User: The target is a ryanodine receptor Ryr domain-containing protein from Flavobacterium.

Target sequence, possibly a single domain: MKKEEIKNYIENQNEIIELVSEQVHNHWMIWAKELLQSEPNISIERRTRWKDECFMDYKDLSEEMKNLDRKFATEIVKTIFKK

Starting nanobody, numbered sequentially: QVQLVESGGGSVQAGGSLRLSCAASGNTFFFYAMGWFRQGPGKEREGVASISTVGGSTYYTDSVKGRFTISQDNAKNTIYLQMNSLKPEDTAMYFCAGDARGPGPGVPVSDYDYWGRGTQVTVSS

Co-folded model of the target and the binder:
Amino acid sequence: MKKEEIKNYIENQNEIIELVSEQVHNHWMIWAKELLQSEPNISIERRTRWKDECFMDYKDLSEEMKNLDRKFATEIVKTIFKK
Amino acid sequence: QVQLVESGGGSVQAGGSLRLSCAASGNTFFFYAMGWFRQGPGKEREGVASISTVGGSTYYTDSVKGRFTISQDNAKNTIYLQMNSLKPEDTAMYFCAGDARGPGPGVPVSDYDYWGRGTQVTVSS
């Protein structure tokens, strides 16, 4: 496999992971916002941290927050490309 | 299902050390954080230390900073609590816990979904 073909393959996998990560994030936000409305025992610390660090579009998340989504996205992508 | 099993508790004299382990059985892939909590006689359960499963960010309650160290071994699905310079006020049942709700190391008891049965730590004067 030529060097350029390897680079294109890696870039495509990264792009797919980012697209899946964004949807993982969007789905989690729907669930998390519902949880905060329905569960009175969720701590003020958790509510504040999610509002300040997580409740935003995927593109605006810190790299640390994106890496949490990428963990799940990587497993989804692995499942899609199994033999 | 997921089970959390603590070990390494025991009795020690003040100034001594103990190392707690919490082994997770089952699939803990979805945990965002794991942590250690403790409940002393007649007291409410309180957070001691927590660690994020991605990136390894940690939190410690003030009374244990500099004395206790949380760590993780992802290959073994295990977290540890190294407890040094133990004091009688550290006497408690110590619980391992898992947070599957969202990002960040959880701190309050109410942030955690999964709990072990605990291991007793007793520090004598």
């Amino acid at each position: 496999m030529k060097k350029e073909e390897i680079k294109n393959y890696i870039e495509n996998q990264n792009e797919i992971i980012e697209l899946v990560s964004e949807q993982v994030h969007n789905h989690w936000m729907i669930w998390a916002k519902e949880l905060l409305q329905s569960e009175p025992n969720i701590s003020i610390e958790r509510r504040t941290r999610w509002k300040d660090e997580c409740f935003m579009d995927y593109k605006d998340l810190s790299e640390e927050m994106k890496n949490l989504d990428r963990k799940f996205a990587t497993e989804i992508v692995k499942t899609i490309f199994k033999k | 299902q997921v089970q959390l099993v603590e070990s390494g508790g025991g009795s020690v004299q003040a100034g001594g050390s103990l190392r707690l382990s919490c082994a997770a059985s089952g699939n803990t892939f979805f945990f965002y954080a794991m942590g250690w909590f403790r409940q002393g006689p007649g007291k409410e359960r309180e957070g001691v230390a927590s660690i994020s499963t991605v990136g390894g960010s940690t939190y410690y309650t003030d009374s244990v900073k500099g004395r206790f160290t949380i760590s993780q071994d992802n290959a073994k699905n295990t977290i540890y609590l190294q407890m040094n310079s133990l004091k009688p006020e550290d006497t408690a049942m110590y619980f391992c816990a898992g947070d599957a709700r969202g990002p960040g190391p959880g701190v309050p008891v109410s942030d955690y979904d999964y709990w072990g049965r605990g291991t007793q730590v007793t520090v004598s004067s």

Reply: All structures and effects described here come from computation, not experiment.

User: The first candidate is P103R. In the binder's CDR3, Pro103 packs against the target's Trp28, Cys54, Met65 and Leu68, and its backbone hydrogen-bonds to Trp50. What happens?

Reply: The modelled interaction gets weaker, and no reliable pose emerges. A charged side chain probably suits this largely nonpolar pocket poorly. The starting design remains the reference, the best so far.

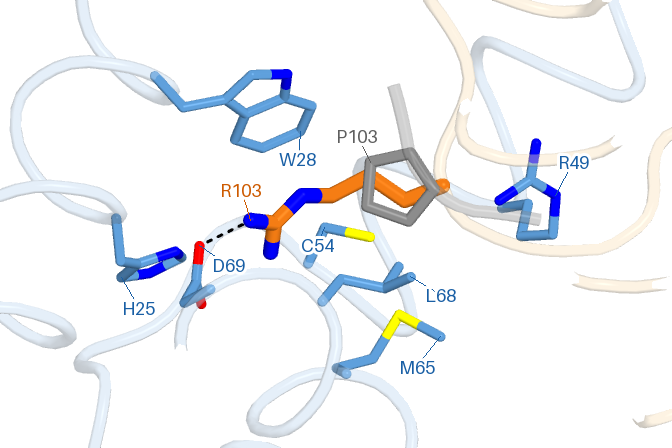
P103R near the target's Trp28, Cys54, Met65 and Leu68, with the old side chain gray, the new one orange and target residues blue. Each close-up shows one of several predicted models, with close polar atoms joined by dashes; the discussion ignores those that don't recur across predictions.

User: What about R101I/P108K, both in CDR3? Arg101 lies against the target's Trp31, Ile42 and Trp50, with a backbone hydrogen bond to Trp28, while Pro108 touches Ser43.

Reply: The pair is predicted to weaken binding greatly. Its pose is uncertain, and this candidate alone cannot show which change is responsible.

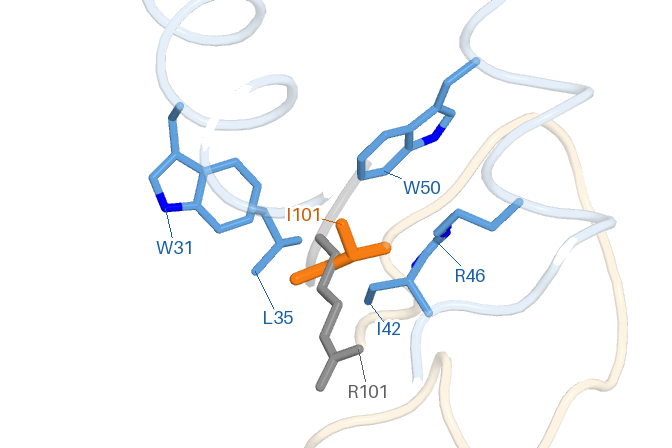
R101I overlaid on the reference pose, near the target's Trp31, Ile42 and Trp50.

User: And D111W? Asp111 in CDR3 hydrogen-bonds to the target's Ser43, and meets Arg46 through packing and a backbone hydrogen bond.

Reply: This is predicted to destabilize the complex severely, leaving no dependable pose. Tryptophan likely cannot replace a small, acidic hydrogen-bond acceptor beside a positive arginine.

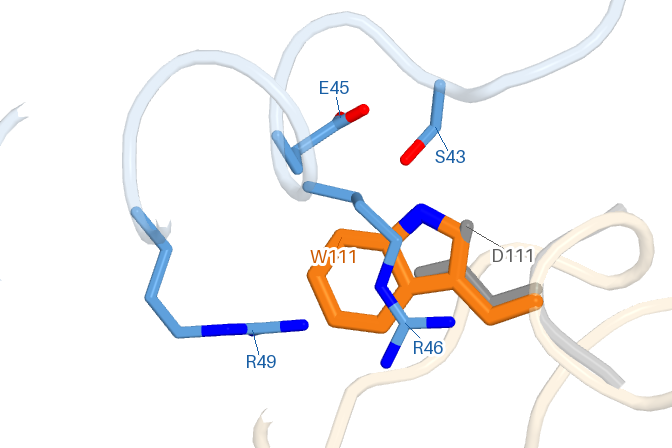
D111W overlaid on the reference pose, near the target's Ser43 and Arg46.

User: Asp99, also in CDR3, forms a salt bridge with the target's Arg46. How does D99W fare?

Reply: The modelled interaction gets much weaker. The binder cannot be placed with confidence, but lost charge pairing and added bulk are plausible causes.

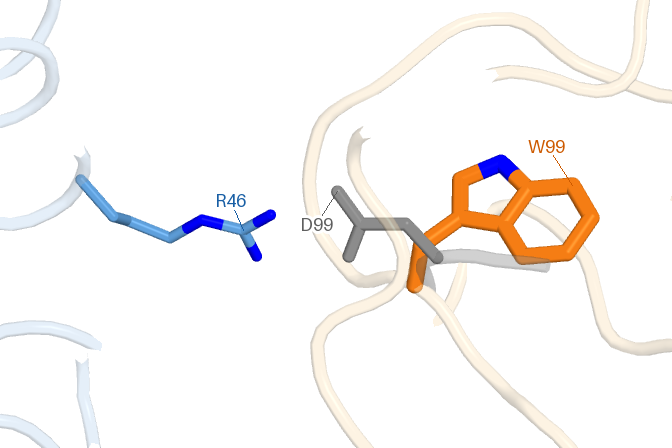
D99W beside the target's Arg46.

User: Consider Y32L/P103F. Tyr32 in CDR1 rests on the target's Leu68 and Phe72, and Pro103 sits in the pocket by Trp28.

Reply: Together they are predicted to impair binding heavily. Leucine removes an aromatic ring and phenylalanine adds one, but the pose is unresolved and their effects cannot be separated.

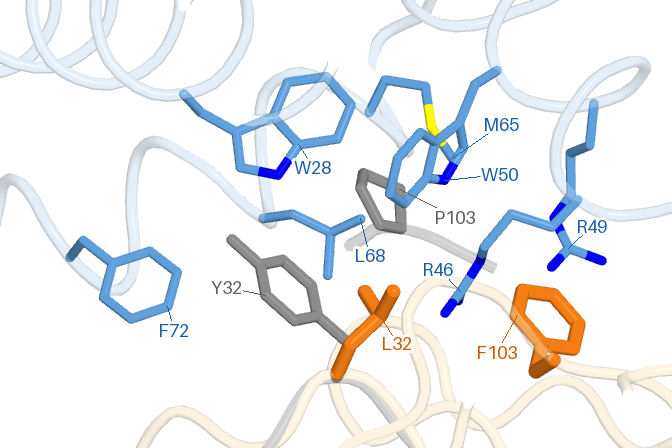
Y32L/P103F overlaid on the reference pose, near the target's Trp28, Met65, Leu68 and Phe72.

User: What does P108K do alone, replacing the proline that touches the target's Ser43?

Reply: It is predicted to strengthen binding and becomes the reference. Lys108 keeps the Ser43 contact and adds a salt bridge to the target's Glu45, the likely source of the gain. The binder's Gly104 also gains a backbone hydrogen bond to the target's Arg46. This points to R101I as the harmful half of the earlier pair.

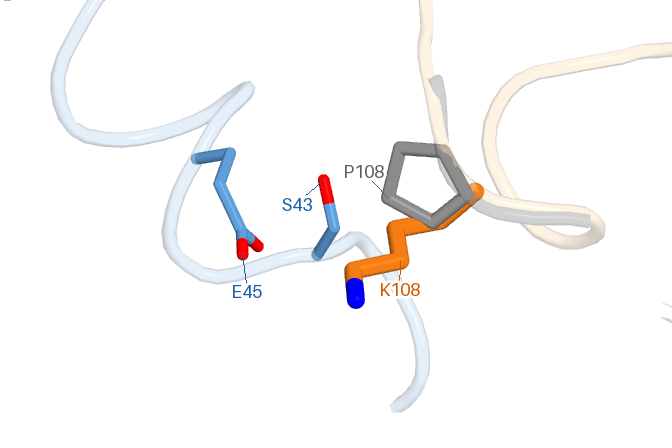
P108K with the target's Ser43 and Glu45.

User: Next is G106P/V107I in CDR3. Gly106 only grazes the target's Arg46, and Val107 packs against Glu45.

Reply: The modelled interaction gets stronger, so both changes join Lys108 in the reference. Pro106 now rests on Arg46, while Ile107 makes no lasting target contact. The binder's Arg101 also reaches the target's Leu35, and Asp111 bonds to the backbone of Ser43. Proline may stiffen the loop usefully, though neither change is tested alone.

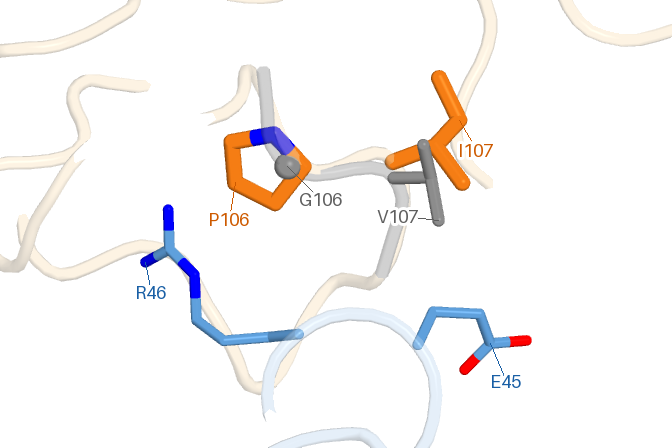
G106P/V107I with the target's Glu45 and Arg46.

User: Asp111 now bonds to both the side chain and backbone of the target's Ser43, and packs on Arg46. What about D111H?

Reply: Histidine is predicted to destabilize the complex greatly, with no trustworthy pose. It can form hydrogen bonds, but probably lacks the shape and negative charge that suit this spot.

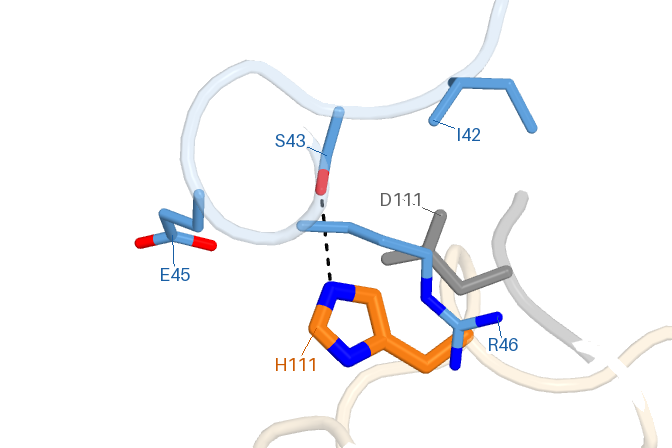
D111H near the target's Ser43, Glu45 and Arg46.

User: And D111R, at that same contact with Ser43 and Arg46?

Reply: Again the modelled interaction gets far weaker and the pose is uncertain. Arginine would put positive charge beside the target's Arg46, so repulsion may add to the loss of aspartate's bonds.

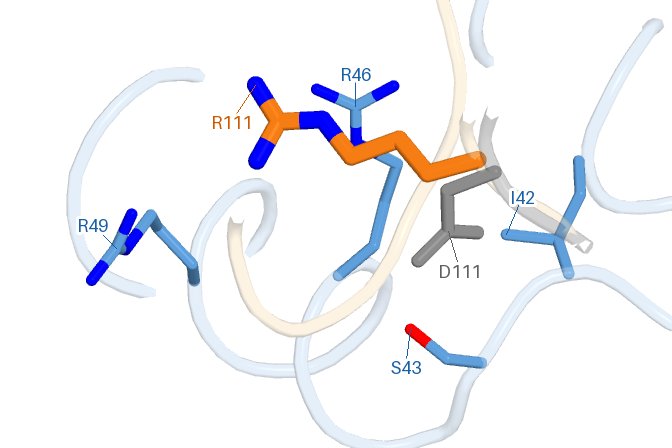
D111R overlaid on the reference pose, near the target's Ser43 and Arg46.

User: Gly102 in CDR3 hydrogen-bonds to the target's Arg46 through its backbone. How does G102W do?

Reply: It is predicted to impair binding severely. No convincing pose is found, perhaps because the loop runs too close to the target to admit a side chain here.

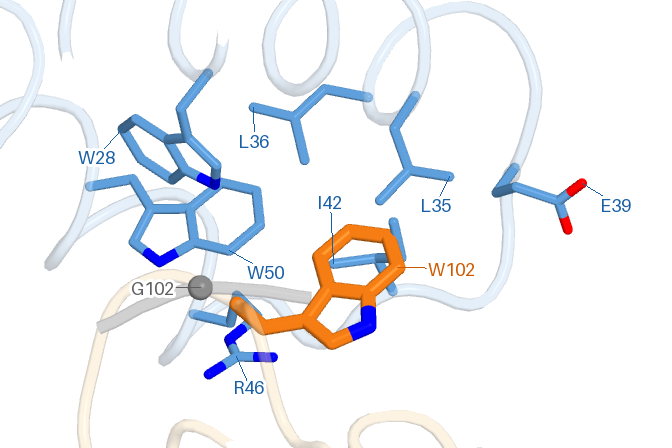
G102W overlaid on the reference pose, near the target's Trp28, Arg46 and Trp50.

User: Take S57M/R101I. Ser57 in CDR2 hydrogen-bonds to the target's Glu64. Arg101 packs on Trp31, Leu35 and Trp50, and its backbone bonds to Trp28.

Reply: The modelled interaction gets much weaker. Met57 touches Glu64 without the hydrogen bond, and Ile101 keeps the tryptophan contacts but loses Leu35. Arginine's long, flat-tipped side chain may fit against aromatic rings better than branched isoleucine, although either change could contribute.

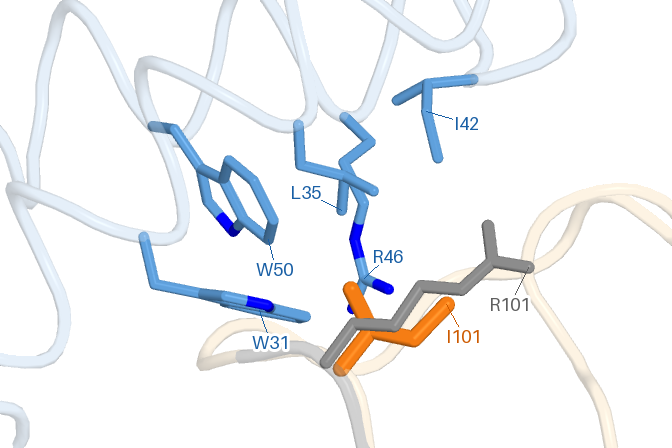
R101I with the target's Trp31, Leu35 and Trp50.

User: In the reference, Tyr32 packs on the target's Phe72. What follows from Y32S?

Reply: Serine is predicted to weaken binding sharply, and the pose becomes unreliable. It is probably too small to cover this hydrophobic patch.

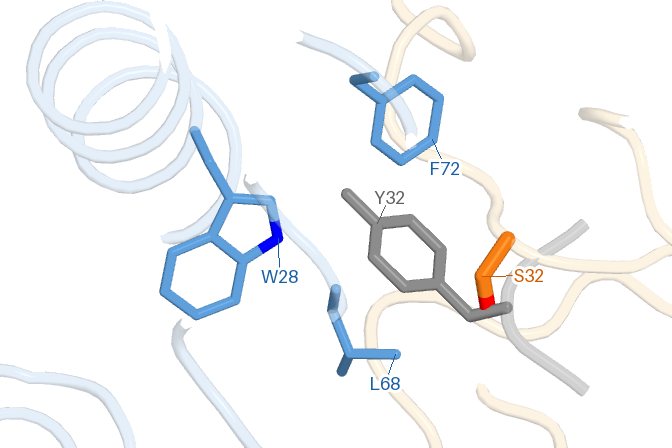
Y32S near the target's Trp28, Leu68 and Phe72.

User: What about Y32F/D99E, changing Tyr32 on the target's Phe72 and Asp99 in its salt bridge with Arg46?

Reply: The combination is predicted to destabilize the complex substantially. Yet Phe32 packs on Leu68 and Phe72, Glu99 keeps the bridge, and the binder's Asp111 gains its own bridge to Arg46. Meanwhile, the binder's Pro106 and Ser110 lose their packing on Arg46 and Asn41 respectively, and Asp111 loses its bond to the Ser43 backbone. CDR3 may have shifted, but the contacts do not say which change is at fault.

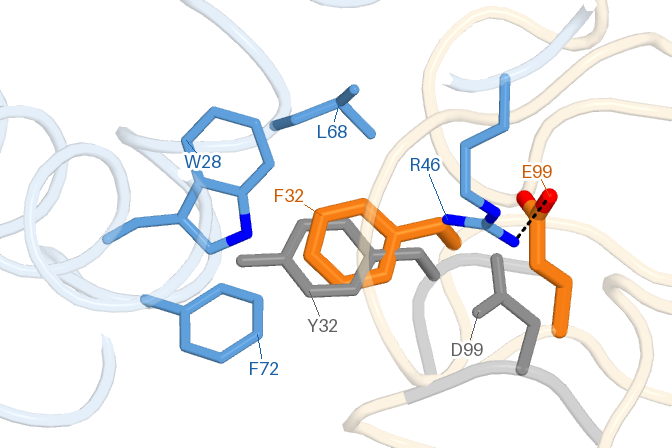
Y32F/D99E with the target's Arg46, Leu68 and Phe72.

User: Lys108 touches the target's Ser43 and forms a salt bridge with Glu45. How does K108Y compare?

Reply: The modelled interaction stays about the same, and the reference keeps lysine. Tyr108 packs on both residues and hydrogen-bonds to Glu45, which seems to make up for the salt bridge.

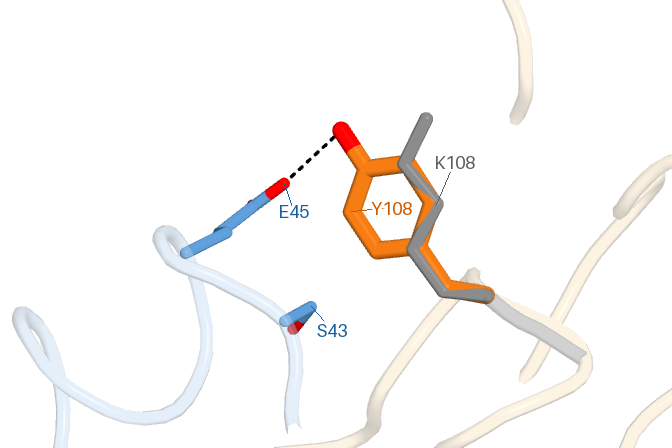
K108Y with the target's Ser43 and Glu45.

User: Back at Gly102, with its backbone bond to the target's Arg46, what does G102P do?

Reply: Proline is predicted to impair binding greatly, with no clear pose. It restricts the backbone and lacks an amide hydrogen, either of which could disrupt this stretch of loop.

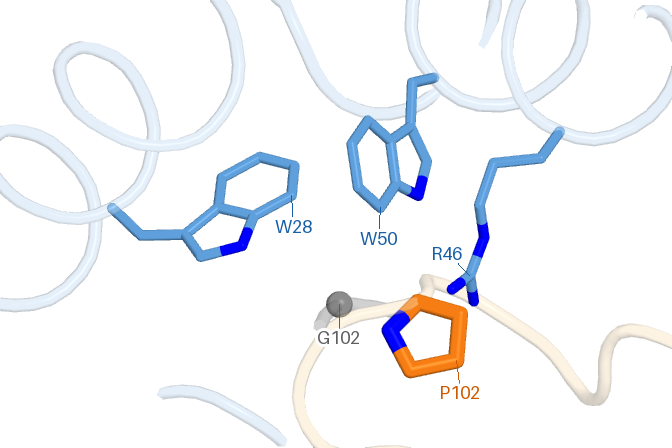
G102P overlaid on the reference pose, near the target's Trp28, Arg46 and Trp50.

User: And G102V, at the same Arg46 contact?

Reply: The modelled interaction gets far weaker here too, and placement is uncertain. Three unlike replacements now suggest that this position needs glycine's small size or backbone freedom.

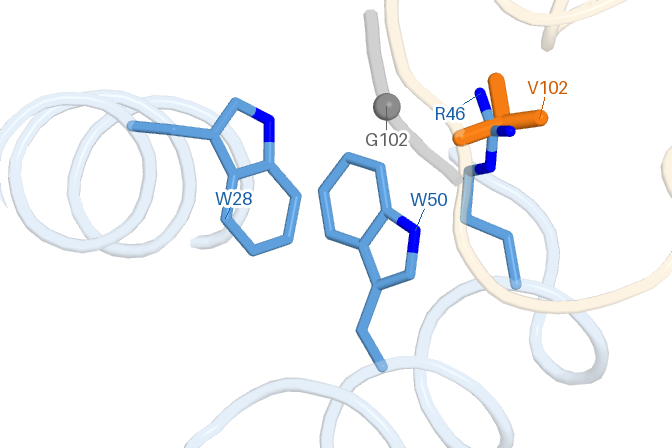
G102V overlaid on the reference pose, near the target's Trp28, Arg46 and Trp50.

User: Next is P103Y. Pro103 packs on the target's Trp28, Cys54, Met65 and Leu68, with backbone bonds to Arg46 and Trp50.

Reply: Tyrosine is predicted to stabilize the complex and enters the reference. It keeps those contacts and extends to the target's His25 and Asp69, packing against and hydrogen-bonding to both. The ring likely fills the pocket while the hydroxyl satisfies its polar end. Elsewhere, the binder's Ser52 gains a hydrogen bond to the target's Glu64, and Arg101 loses contact with Leu35.

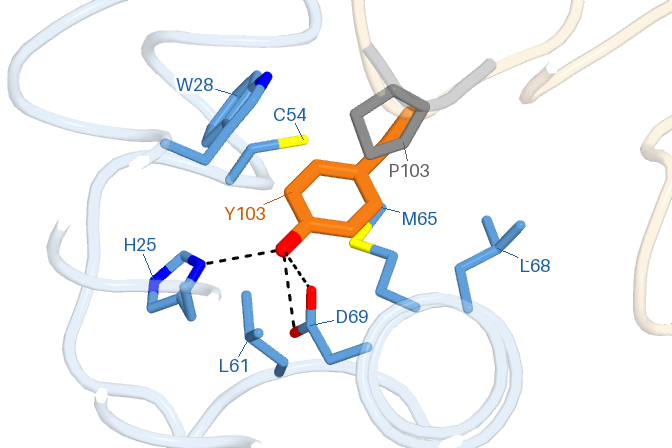
P103Y with the target's His25, Trp28, Met65, Leu68 and Asp69.

User: What about Y103F, given Tyr103's packing in that pocket and its bonds to the target's His25 and Asp69?

Reply: It is predicted to weaken binding greatly. Phe103 packs on the same residues, but the bonds to His25 and Asp69 vanish, as do its backbone bonds to Arg46 and Trp50. The binder's Ser52 and Gly104 also lose their hydrogen bonds, although its Thr53 gains one to the target's Lys71. Only the hydroxyl differs, so that group probably anchors the ring and helps position the loop.

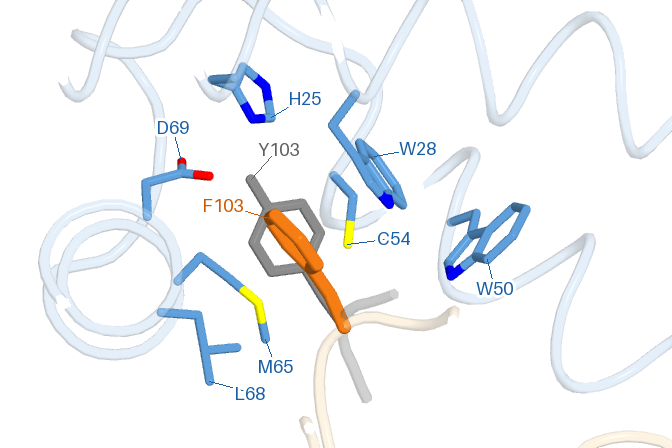
Y103F with the target's His25, Trp28, Trp50 and Asp69.

User: Which design is best overall?

Reply: The one carrying P103Y/G106P/V107I/P108K, which has a confidently modelled interface and is predicted to bind far more strongly than the start.

Final sequence: QVQLVESGGGSVQAGGSLRLSCAASGNTFFFYAMGWFRQGPGKEREGVASISTVGGSTYYTDSVKGRFTISQDNAKNTIYLQMNSLKPEDTAMYFCAGDARGYGPPIKVSDYDYWGRGTQVTVSS

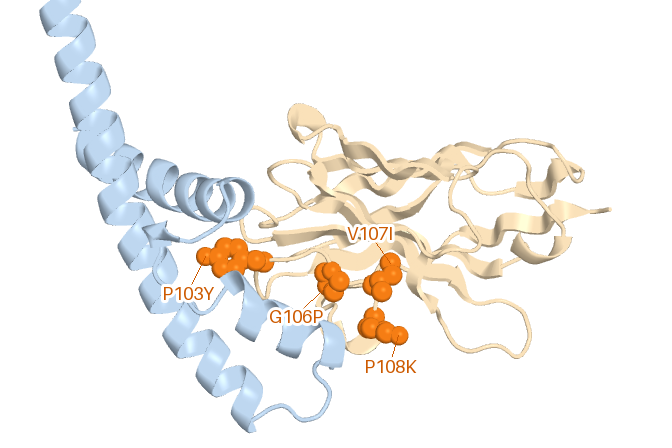
The final complex, with the target pale blue, the binder pale orange and the changed side chains as orange spheres.

User: What does this target want from a binder?

Reply: The predictions favor a closely fitted CDR3. Binder position 103 does best with tyrosine, whose ring fills the pocket and whose hydroxyl reaches the target's His25 and Asp69. Beside it, glycine is favored at 102, and arginine at 101 against the target's tryptophans. Aspartates at 99 and 111 flank the target's Arg46. Position 108 suits a side chain that bonds to the target's Glu45, either lysine or tyrosine, and Pro106 with Ile107 helps as a pair.

Outside CDR3, the predictions favor keeping Tyr32 on the target's Leu68 and Phe72. The binder's Phe29, Phe30, Phe31 and Val54 also engage that helix, though they are untested, and Ser52 and Ser57 bond to the target's Glu64.

The changes predicted to impair binding, and so to avoid, include side chains at 102, bulky or positive replacements for the aspartates, serine at 32, isoleucine at 101, and arginine or phenylalanine at 103.